# Mutating a nanobody against Neptunomonas YfcL

The starting design is a 120-residue nanobody (VHH) modelled against a largely helical surface of the YfcL protein from Neptunomonas. The target sequence may represent one domain of the protein.

Target: MPKTNGDTLYNWLLQQELQGDDDRRFYSSYLLGHVSLALADTEELPEQFIERLNQGLNDAIPDDKLSEKDIEGIHALLAEGLK

Starting nanobody: QVQLQESGGGLVQAGGSLRLSCAASGSSISIISMGWYRQAPGKQRELVAHSSRSIPPVYADSVKGRFTISRDNAKNTVYLQMNSLKPEDTAVYYCNALFRDSDGDRYHYWGQGTQVTVSS

Computed backbone of the complex, before any changes:
Amino acid sequence: MPKTNGDTLYNWLLQQELQGDDDRRFYSSYLLGHVSLALADTEELPEQFIERLNQGLNDAIPDDKLSEKDIEGIHALLAEGLK
Amino acid sequence: QVQLQESGGGLVQAGGSLRLSCAASGSSISIISMGWYRQAPGKQRELVAHSSRSIPPVYADSVKGRFTISRDNAKNTVYLQMNSLKPEDTAVYYCNALFRDSDGDRYHYWGQGTQVTVSS
Repeated sequence: MPKTNGDTLYNWLLQQELQGDDDRRFYSSYLLGHVSLALADTEELPEQFIERLNQGLNDAIPDDKLSEKDIEGIHALLAEGLK
Repeated sequence: QVQLQESGGGLVQAGGSLRLSCAASGSSISIISMGWYRQAPGKQRELVAHSSRSIPPVYADSVKGRFTISRDNAKNTVYLQMNSLKPEDTAVYYCNALFRDSDGDRYHYWGQGTQVTVSS
């Protein structure tokens, strides 16, 4: 089932964090912080949720010193959750 | 090798306060993020509060203004100050952490959980 809004993505990520393998649990937990922030920031303009989420990720990933593999994994999981 | 130890839970009357602590054991680790989740019986787990170096603290709507997350990076410890507690705050609270060791290996751990019970 596609995930088309922030609340649906949030709940889906919670399940991945509980049930996934080590990589999926890491990526989903990382994403949950960003999803939660984007939801709070776009409470009044929900159509901006995806743009704000991506902006937050792009700003934070270099500072968190994630490997290219981890960056790819995070984005792949996000894309899966938004389908 | 790395463990999260929660403490500070318990029984408290409505309107009261508790302070939860979660300490990560292990040398030479760098915290990416730490946070608190909770799960009440029959309910889905939810993120309560999130702290990291890279984004401002985030809180569930139901706890904004009452709960405060803070961290001590020197001790690899996160705290949750819970004020004005309500019966609906009753849950098992879990600490969660993402961190990196000095070799660049990354880790994701959950604590064992601590019960918070708020009586009316």

Residues are numbered sequentially along each chain, not by an antibody scheme. The nanobody's CDR3 lies over target Phe26, Ser29 and Tyr30 and reaches Asp23 and Asp70. CDR2 covers target Gly33 to Leu37 and meets Ala60 and Asp64, while CDR1 also touches Tyr30 and Asp64. The framework contacts target Tyr10, Leu14 and Glu17.

All structures and effects on binding are computed, not measured. Each mutant is made from the incumbent, the best nanobody so far, and is compared with it.

## 1. Arg100 to Val

Mutating Arg100 to Val in CDR3 is predicted to improve binding. Arginine hydrogen-bonds to the backbone of target Lys65, whereas valine only grazes that residue. Nanobody Ile32 also loses contact with target Phe26, and nanobody His108 loses a hydrogen bond to the backbone of target Arg25. These losses do not explain the gain. The mutant becomes the incumbent.

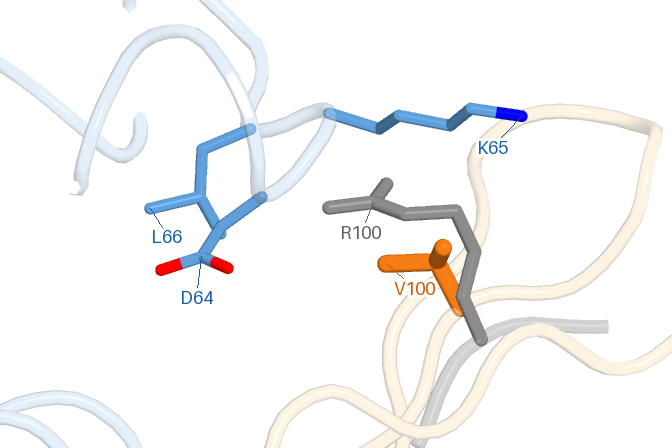
Arg100 to Val, with the old side chain in gray, the new one in orange, and target Asp64, Lys65 and Leu66 in blue. Here and below, any dashes link polar atoms that lie close in one sampled model; the text follows the consensus of the predictions, so the two can differ.

## 2. Ile55 to Val

Ile55 to Val, in CDR2, is computed to be unfavorable. Isoleucine lies against target Gly33, His34 and Leu37, but valine keeps only Leu37. With one carbon fewer, it probably fills this helical surface less well. Ile55 stays.

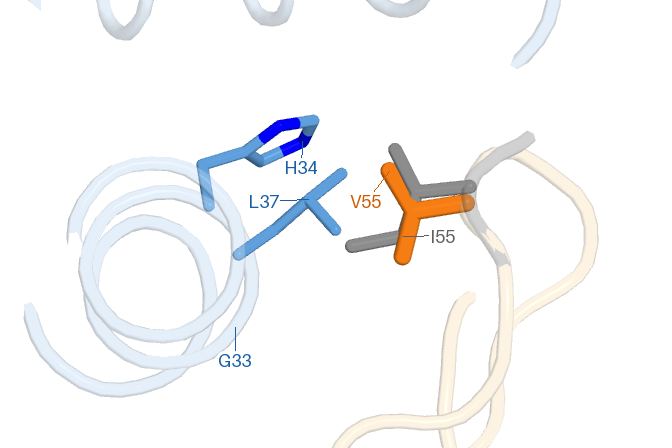
Ile55 to Val beside target Gly33, His34 and Leu37.

## 3. Ile55 to Leu

Changing Ile55 to Leu leaves predicted binding about the same. Leucine contacts target His34 and Leu37 but not Gly33, and framework Arg45 gains a hydrogen bond to the backbone of target Leu14. An equally large aliphatic side chain appears to serve despite its different branching. The incumbent is retained.

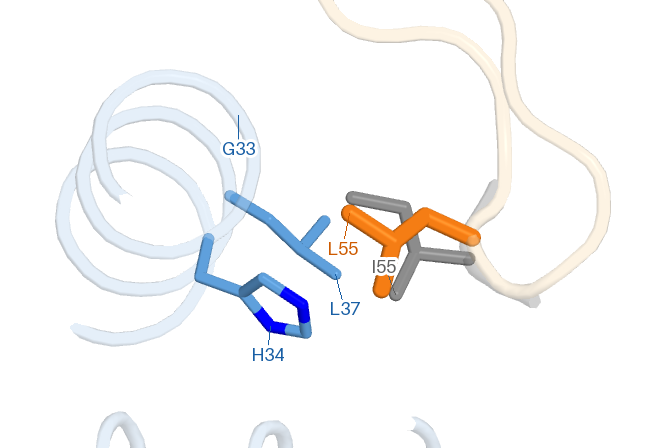
Ile55 to Leu with target Gly33, His34 and Leu37.

## 4. Arg106 to Lys

Arg106 to Lys, in CDR3, is predicted to strengthen binding. Both residues form salt bridges with target Asp23 and Asp70 and rest against Phe26. Lysine replaces arginine's hydrogen bond to target Tyr27 with packing. Its slimmer side chain may fit better beside the aromatic rings while still delivering a positive charge. Lys106 is carried forward.

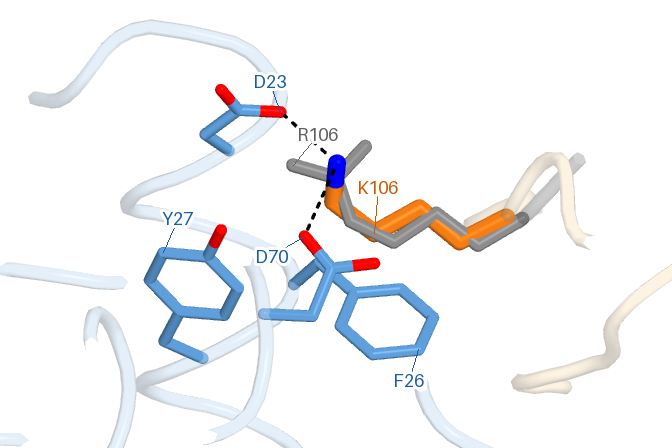
Arg106 to Lys among target Asp23, Phe26, Tyr27 and Asp70.

## 5. Phe99 to Pro and Val100 to Thr

Together, Phe99 to Pro and Val100 to Thr are predicted to impair binding severely. Position 99 only brushes target Phe26 in either form, and threonine loses valine's light contacts with target Asp64, Lys65 and Leu66. Nanobody His108 leaves target Phe26 and gains a hydrogen bond to Glu17, while nanobody Arg53 loses one to the backbone of target Asp63. Proline may distort CDR3, but the two effects cannot be separated. Neither mutation is kept.

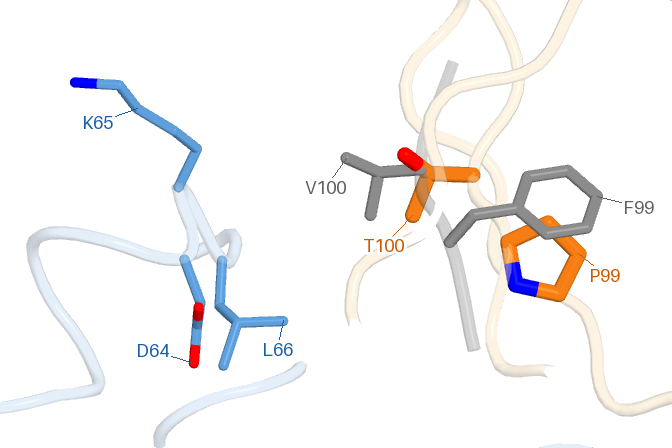
Phe99 to Pro and Val100 to Thr, with target Asp64, Lys65 and Leu66.

## 6. Ser54 to Asp

Replacing Ser54 with Asp in CDR2 is predicted to weaken binding. Serine sits against target Ala60 and hydrogen-bonds to Asp64. Aspartate loses both interactions, touches target Asp63, and places a negative charge near Asp63 and Asp64. The lost hydrogen bond and added repulsion probably both contribute. Ser54 remains.

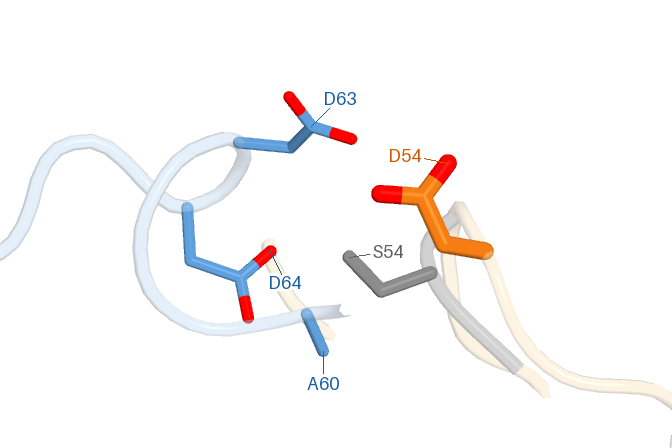
Ser54 to Asp near target Ala60, Asp63 and Asp64.

## 7. Arg53 to Ser and Asn96 to Ile

The pair Arg53 to Ser and Asn96 to Ile is computed to be roughly neutral. In CDR2, arginine forms a salt bridge with target Asp64 and hydrogen-bonds to the backbone of Asp63 and Asp64, whereas serine makes no lasting contact. In CDR3, isoleucine gives up asparagine's hydrogen bond to target Ser29 and only skims Ser29 and Glu17.

Target Glu17 also gains a hydrogen bond from nanobody His108 and loses packing with nanobody Tyr37. The lost polar contacts seem dispensable or compensated. The incumbent stands.

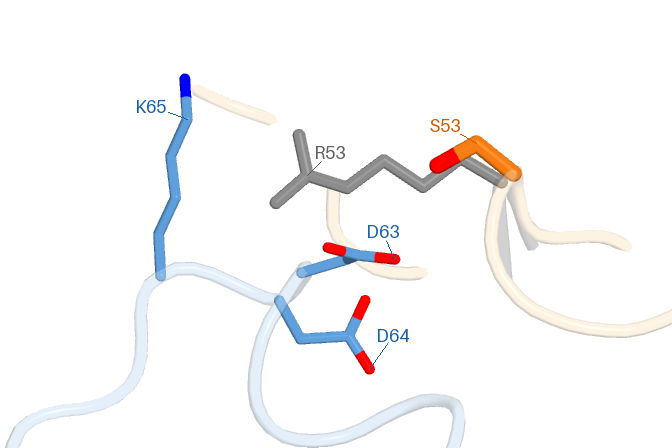
Arg53 to Ser beside target Asp63, Asp64 and Lys65.

## 8. Ile55 to Val

Now tested with Lys106 present, Ile55 to Val is predicted to diminish binding again. This time valine contacts both target His34 and Leu37, losing only Gly33. Leucine keeps the same partners without a penalty, so side-chain volume may matter more than which residues are touched. Isoleucine is retained.

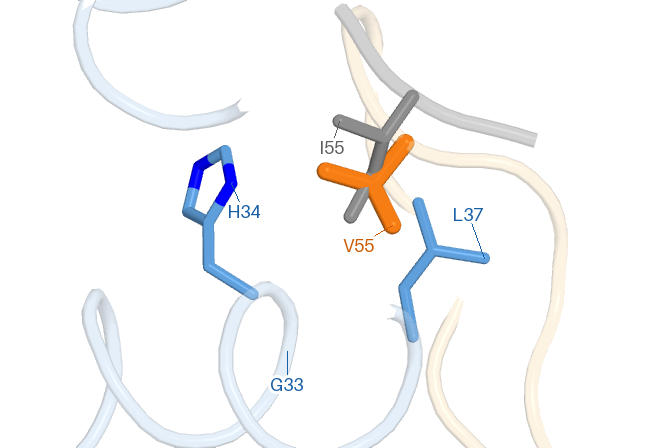
Ile55 to Val against target Gly33, His34 and Leu37.

## 9. Lys106 to Ile

Lys106 to Ile is computed to be strongly unfavorable. The mutant cannot be placed reliably on the target, so its contacts are unknown. Isoleucine cannot reproduce lysine's salt bridges with target Asp23 and Asp70, which suggests that they anchor CDR3. Lys106 stays.

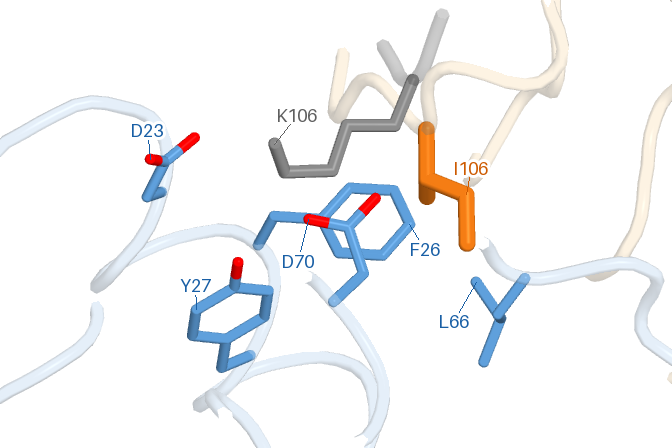
Lys106 to Ile, overlaid on the earlier design's pose, with target Asp23, Phe26, Tyr27 and Asp70.

## 10. Ile32 to Asn and Lys106 to Met

Combining Ile32 to Asn with Lys106 to Met is predicted to weaken binding greatly, and no dependable pose emerges. Asparagine puts a polar group where the CDR1 isoleucine meets target Tyr30, Asp64 and Leu66. Methionine resembles lysine in shape but has no charge for target Asp23 and Asp70. Either change could be responsible, and both are discarded.

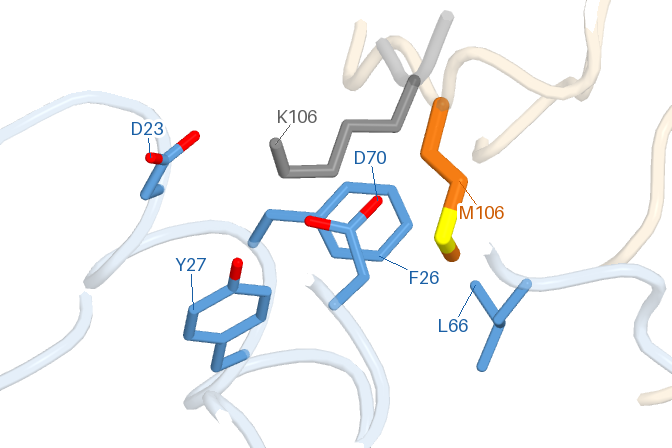
Lys106 to Met, overlaid on the earlier design's pose, with target Asp23, Phe26, Tyr27 and Asp70.

## 11. Ser54 to Phe and Val58 to Met

Ser54 to Phe with Val58 to Met is predicted to diminish binding sharply. The modelled placement becomes uncertain. Phenylalanine cannot make serine's hydrogen bond to target Asp64, and methionine lengthens a side chain already resting on target Ser36 and Leu37. Crowding along CDR2 is plausible, although neither mutation is isolated. The incumbent is unchanged.

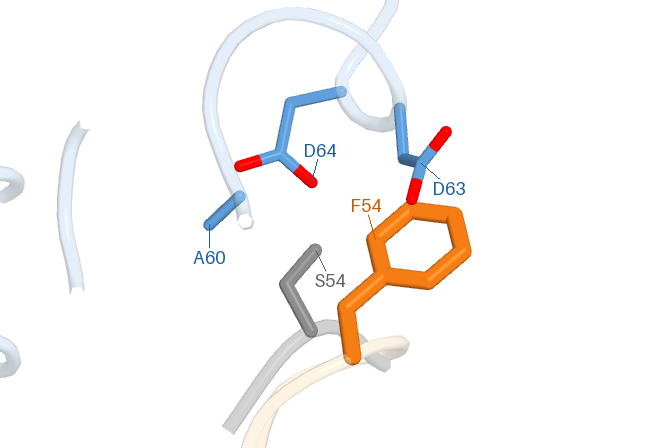
Ser54 to Phe near target Ala60, Asp63 and Asp64.

## 12. Arg53 to Gln

Arg53 to Gln has little effect on predicted binding. Glutamine makes no persistent target contact, giving up the salt bridge to target Asp64 and the backbone hydrogen bonds to Asp63 and Asp64. These interactions apparently add little, perhaps because water competes for them. The mutation is not adopted.

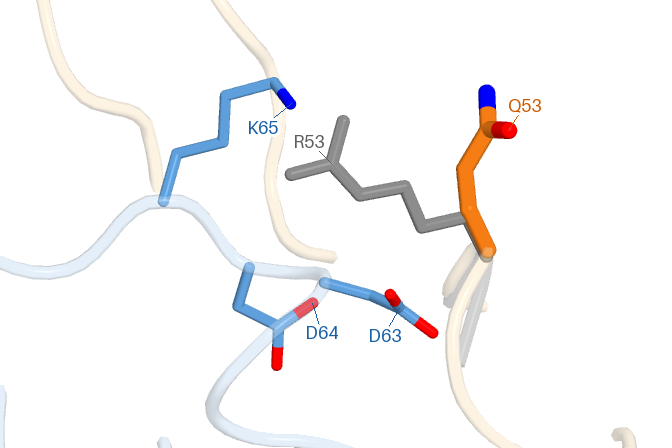
Arg53 to Gln with target Asp63, Asp64 and Lys65.

## 13. Phe99 to Leu

Predicted binding holds about steady when Phe99 is changed to Leu. Both CDR3 side chains have only marginal contact with target Phe26, so an aromatic ring seems unnecessary here. Target Ser29 switches its hydrogen bond from nanobody Asn96 to His108, and nanobody Arg53 approaches the like-charged target Lys65. Phe99 is kept.

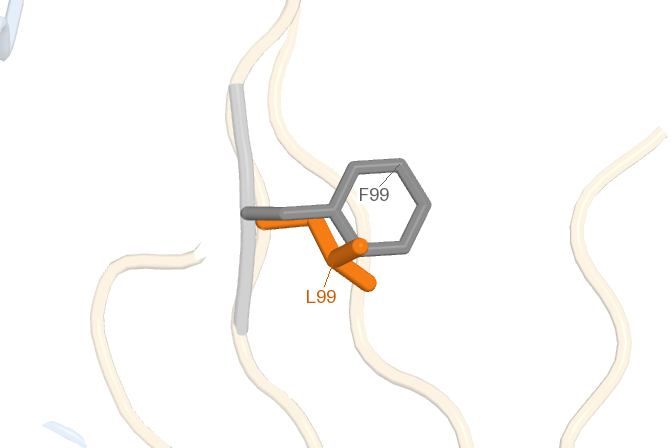
Phe99 to Leu, with no target residue close enough to be drawn.

## 14. Lys106 to Leu

Mutating Lys106 to Leu is predicted to impair binding drastically, leaving no trustworthy pose. Leucine could in principle pack against target Phe26 and Tyr27, but it cannot pair with Asp23 and Asp70. As with isoleucine, hydrophobicity appears unable to replace the positive charge. The incumbent keeps its lysine.

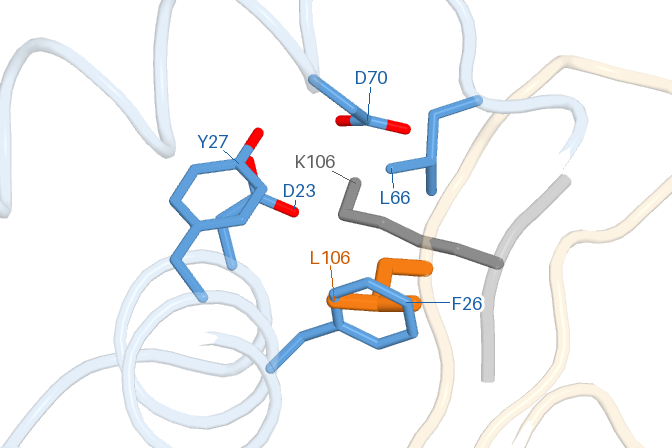
Lys106 to Leu, overlaid on the earlier design's pose, with target Asp23, Phe26, Tyr27 and Asp70.

## 15. Asp105 to Asn and His108 to Leu

In CDR3, Asp105 to Asn together with His108 to Leu is predicted to boost binding. Position 105 has no stable target contact in either form. Leucine keeps histidine's packing on target Arg25, Phe26 and Ser29 but leaves Glu17, which gains a hydrogen bond from nanobody Asn96.

Leucine may suit the Phe26 ring better, and removing a negative charge may help near an acidic surface, but neither mutation can be credited alone. Both enter the incumbent.

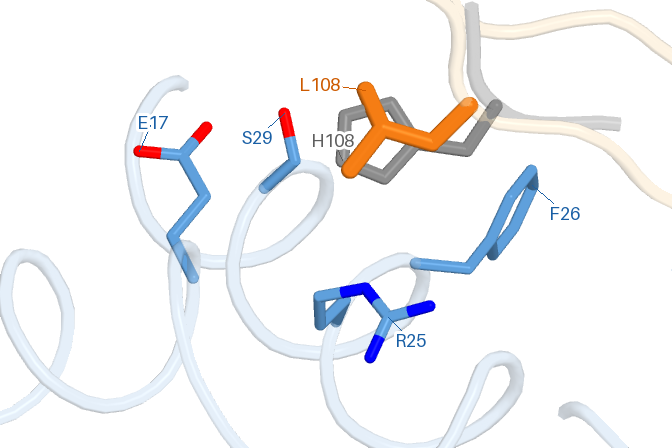
His108 to Leu among target Glu17, Arg25, Phe26 and Ser29.

## 16. Ile32 to Val

Ile32 to Val is computed to make little difference. Both CDR1 residues contact target Tyr30 and Asp64, so the smaller hydrophobic side chain appears sufficient. Ile32 remains in the incumbent.

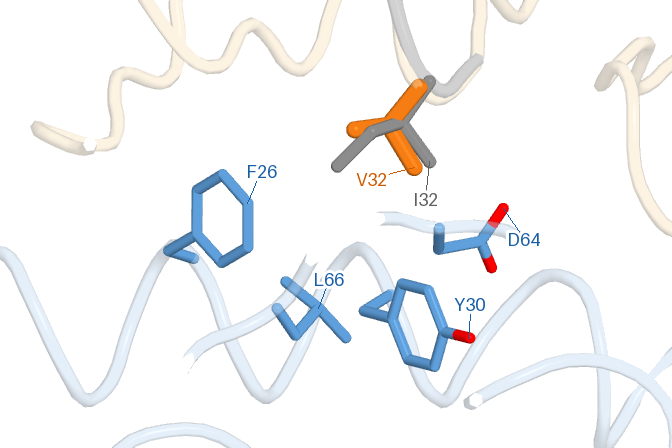
Ile32 to Val with target Phe26, Tyr30, Asp64 and Leu66.

## 17. Ser54 to Arg

Ser54 to Arg is computed to be highly unfavorable. Arginine keeps contact with target Ala60 and forms a salt bridge with Asp63, but the hydrogen bond to Asp64 disappears. Framework Tyr37 and Arg45 also lose their contacts with target Leu14, suggesting that the bulky residue shifts the nanobody. With either charge disfavored, small size and the Asp64 bond seem to be what matter. Serine stays.

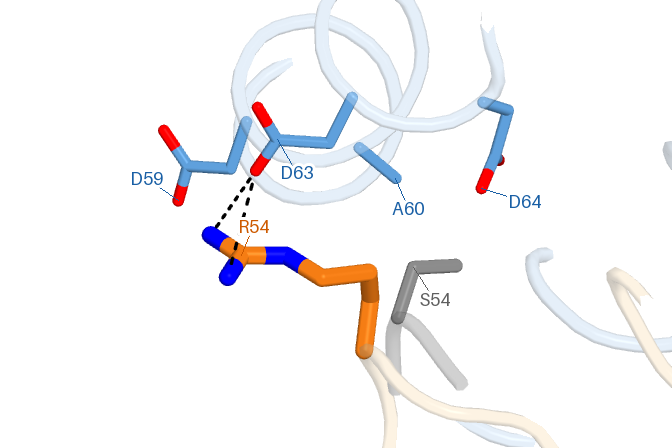
Ser54 to Arg beside target Asp59, Ala60, Asp63 and Asp64.

## 18. Leu98 to Phe

Exchanging Leu98 for Phe in CDR3 is predicted to weaken binding substantially. Leucine nestles among target Phe26, Ser29 and Tyr30, whereas the mutant has no well-defined pose. The larger, rigid ring probably does not fit this space. Leu98 is retained.

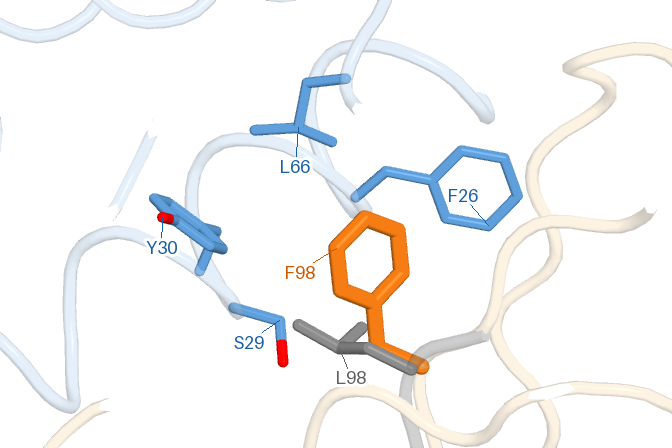
Leu98 to Phe with target Phe26, Ser29, Tyr30 and Leu66.

## 19. Ile32 to Thr

Ile32 to Thr is predicted to impair binding. Threonine keeps the contact with target Asp64 but loses Tyr30. Because the similarly shaped valine is tolerated, the polar hydroxyl is the likely cause. The mutation is dropped.

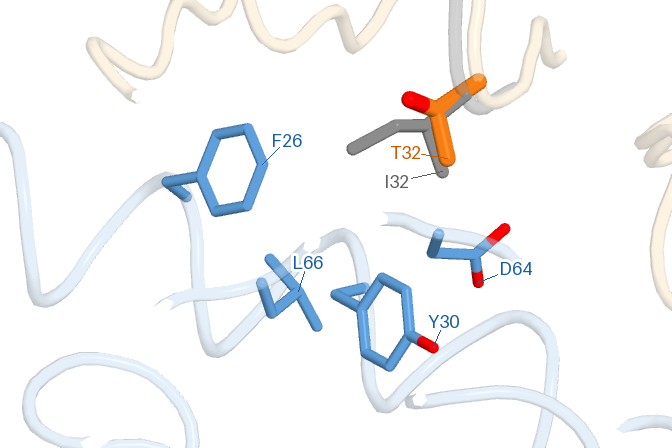
Ile32 to Thr near target Phe26, Tyr30, Asp64 and Leu66.

## The resulting design

The best design carries Arg100 to Val, Asp105 to Asn, Arg106 to Lys and His108 to Leu, all in CDR3. It is predicted to bind far more strongly than the starting nanobody, and its interface is modelled with confidence.

Final nanobody: QVQLQESGGGLVQAGGSLRLSCAASGSSISIISMGWYRQAPGKQRELVAHSSRSIPPVYADSVKGRFTISRDNAKNTVYLQMNSLKPEDTAVYYCNALFVDSDGNKYLYWGQGTQVTVSS

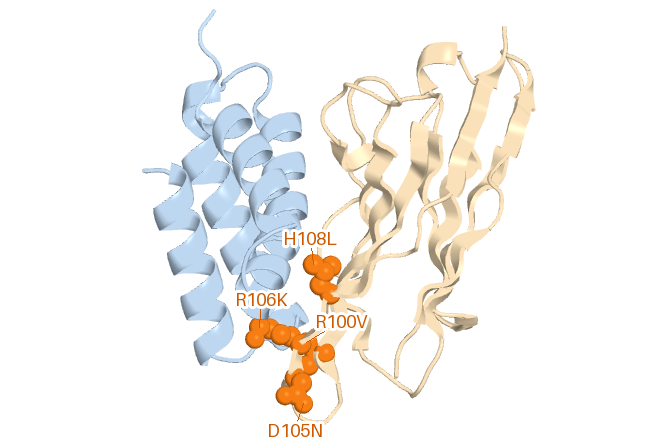
The final complex, with the target in pale blue, the nanobody in pale orange, and side chains that differ from the start as orange spheres.

## What the target wants from a binder

The predictions favor a positive charge at nanobody position 106, with lysine ahead of arginine, to bridge target Asp23 and Asp70. Beside it, they favor leucine at 98 against target Phe26, Ser29 and Tyr30, and isoleucine or valine at 32 against Tyr30. Valine is preferred to arginine at 100, while Leu108 and Asn105 are supported only as a pair.

In CDR2, they favor a small, neutral serine at 54 to hydrogen-bond with target Asp64, and isoleucine or leucine at 55 over target His34 and Leu37. Positions 53 and 99 tolerate some substitution. Framework Tyr37, Gln44, Arg45, Leu47 and Trp110 complete the modelled interface along target Tyr10 to Leu18, although none is tested by mutation.

The predictions argue against aliphatic residues at 106, phenylalanine at 98, charged or bulky residues at 54, valine at 55, threonine at 32, and Pro99 combined with Thr100.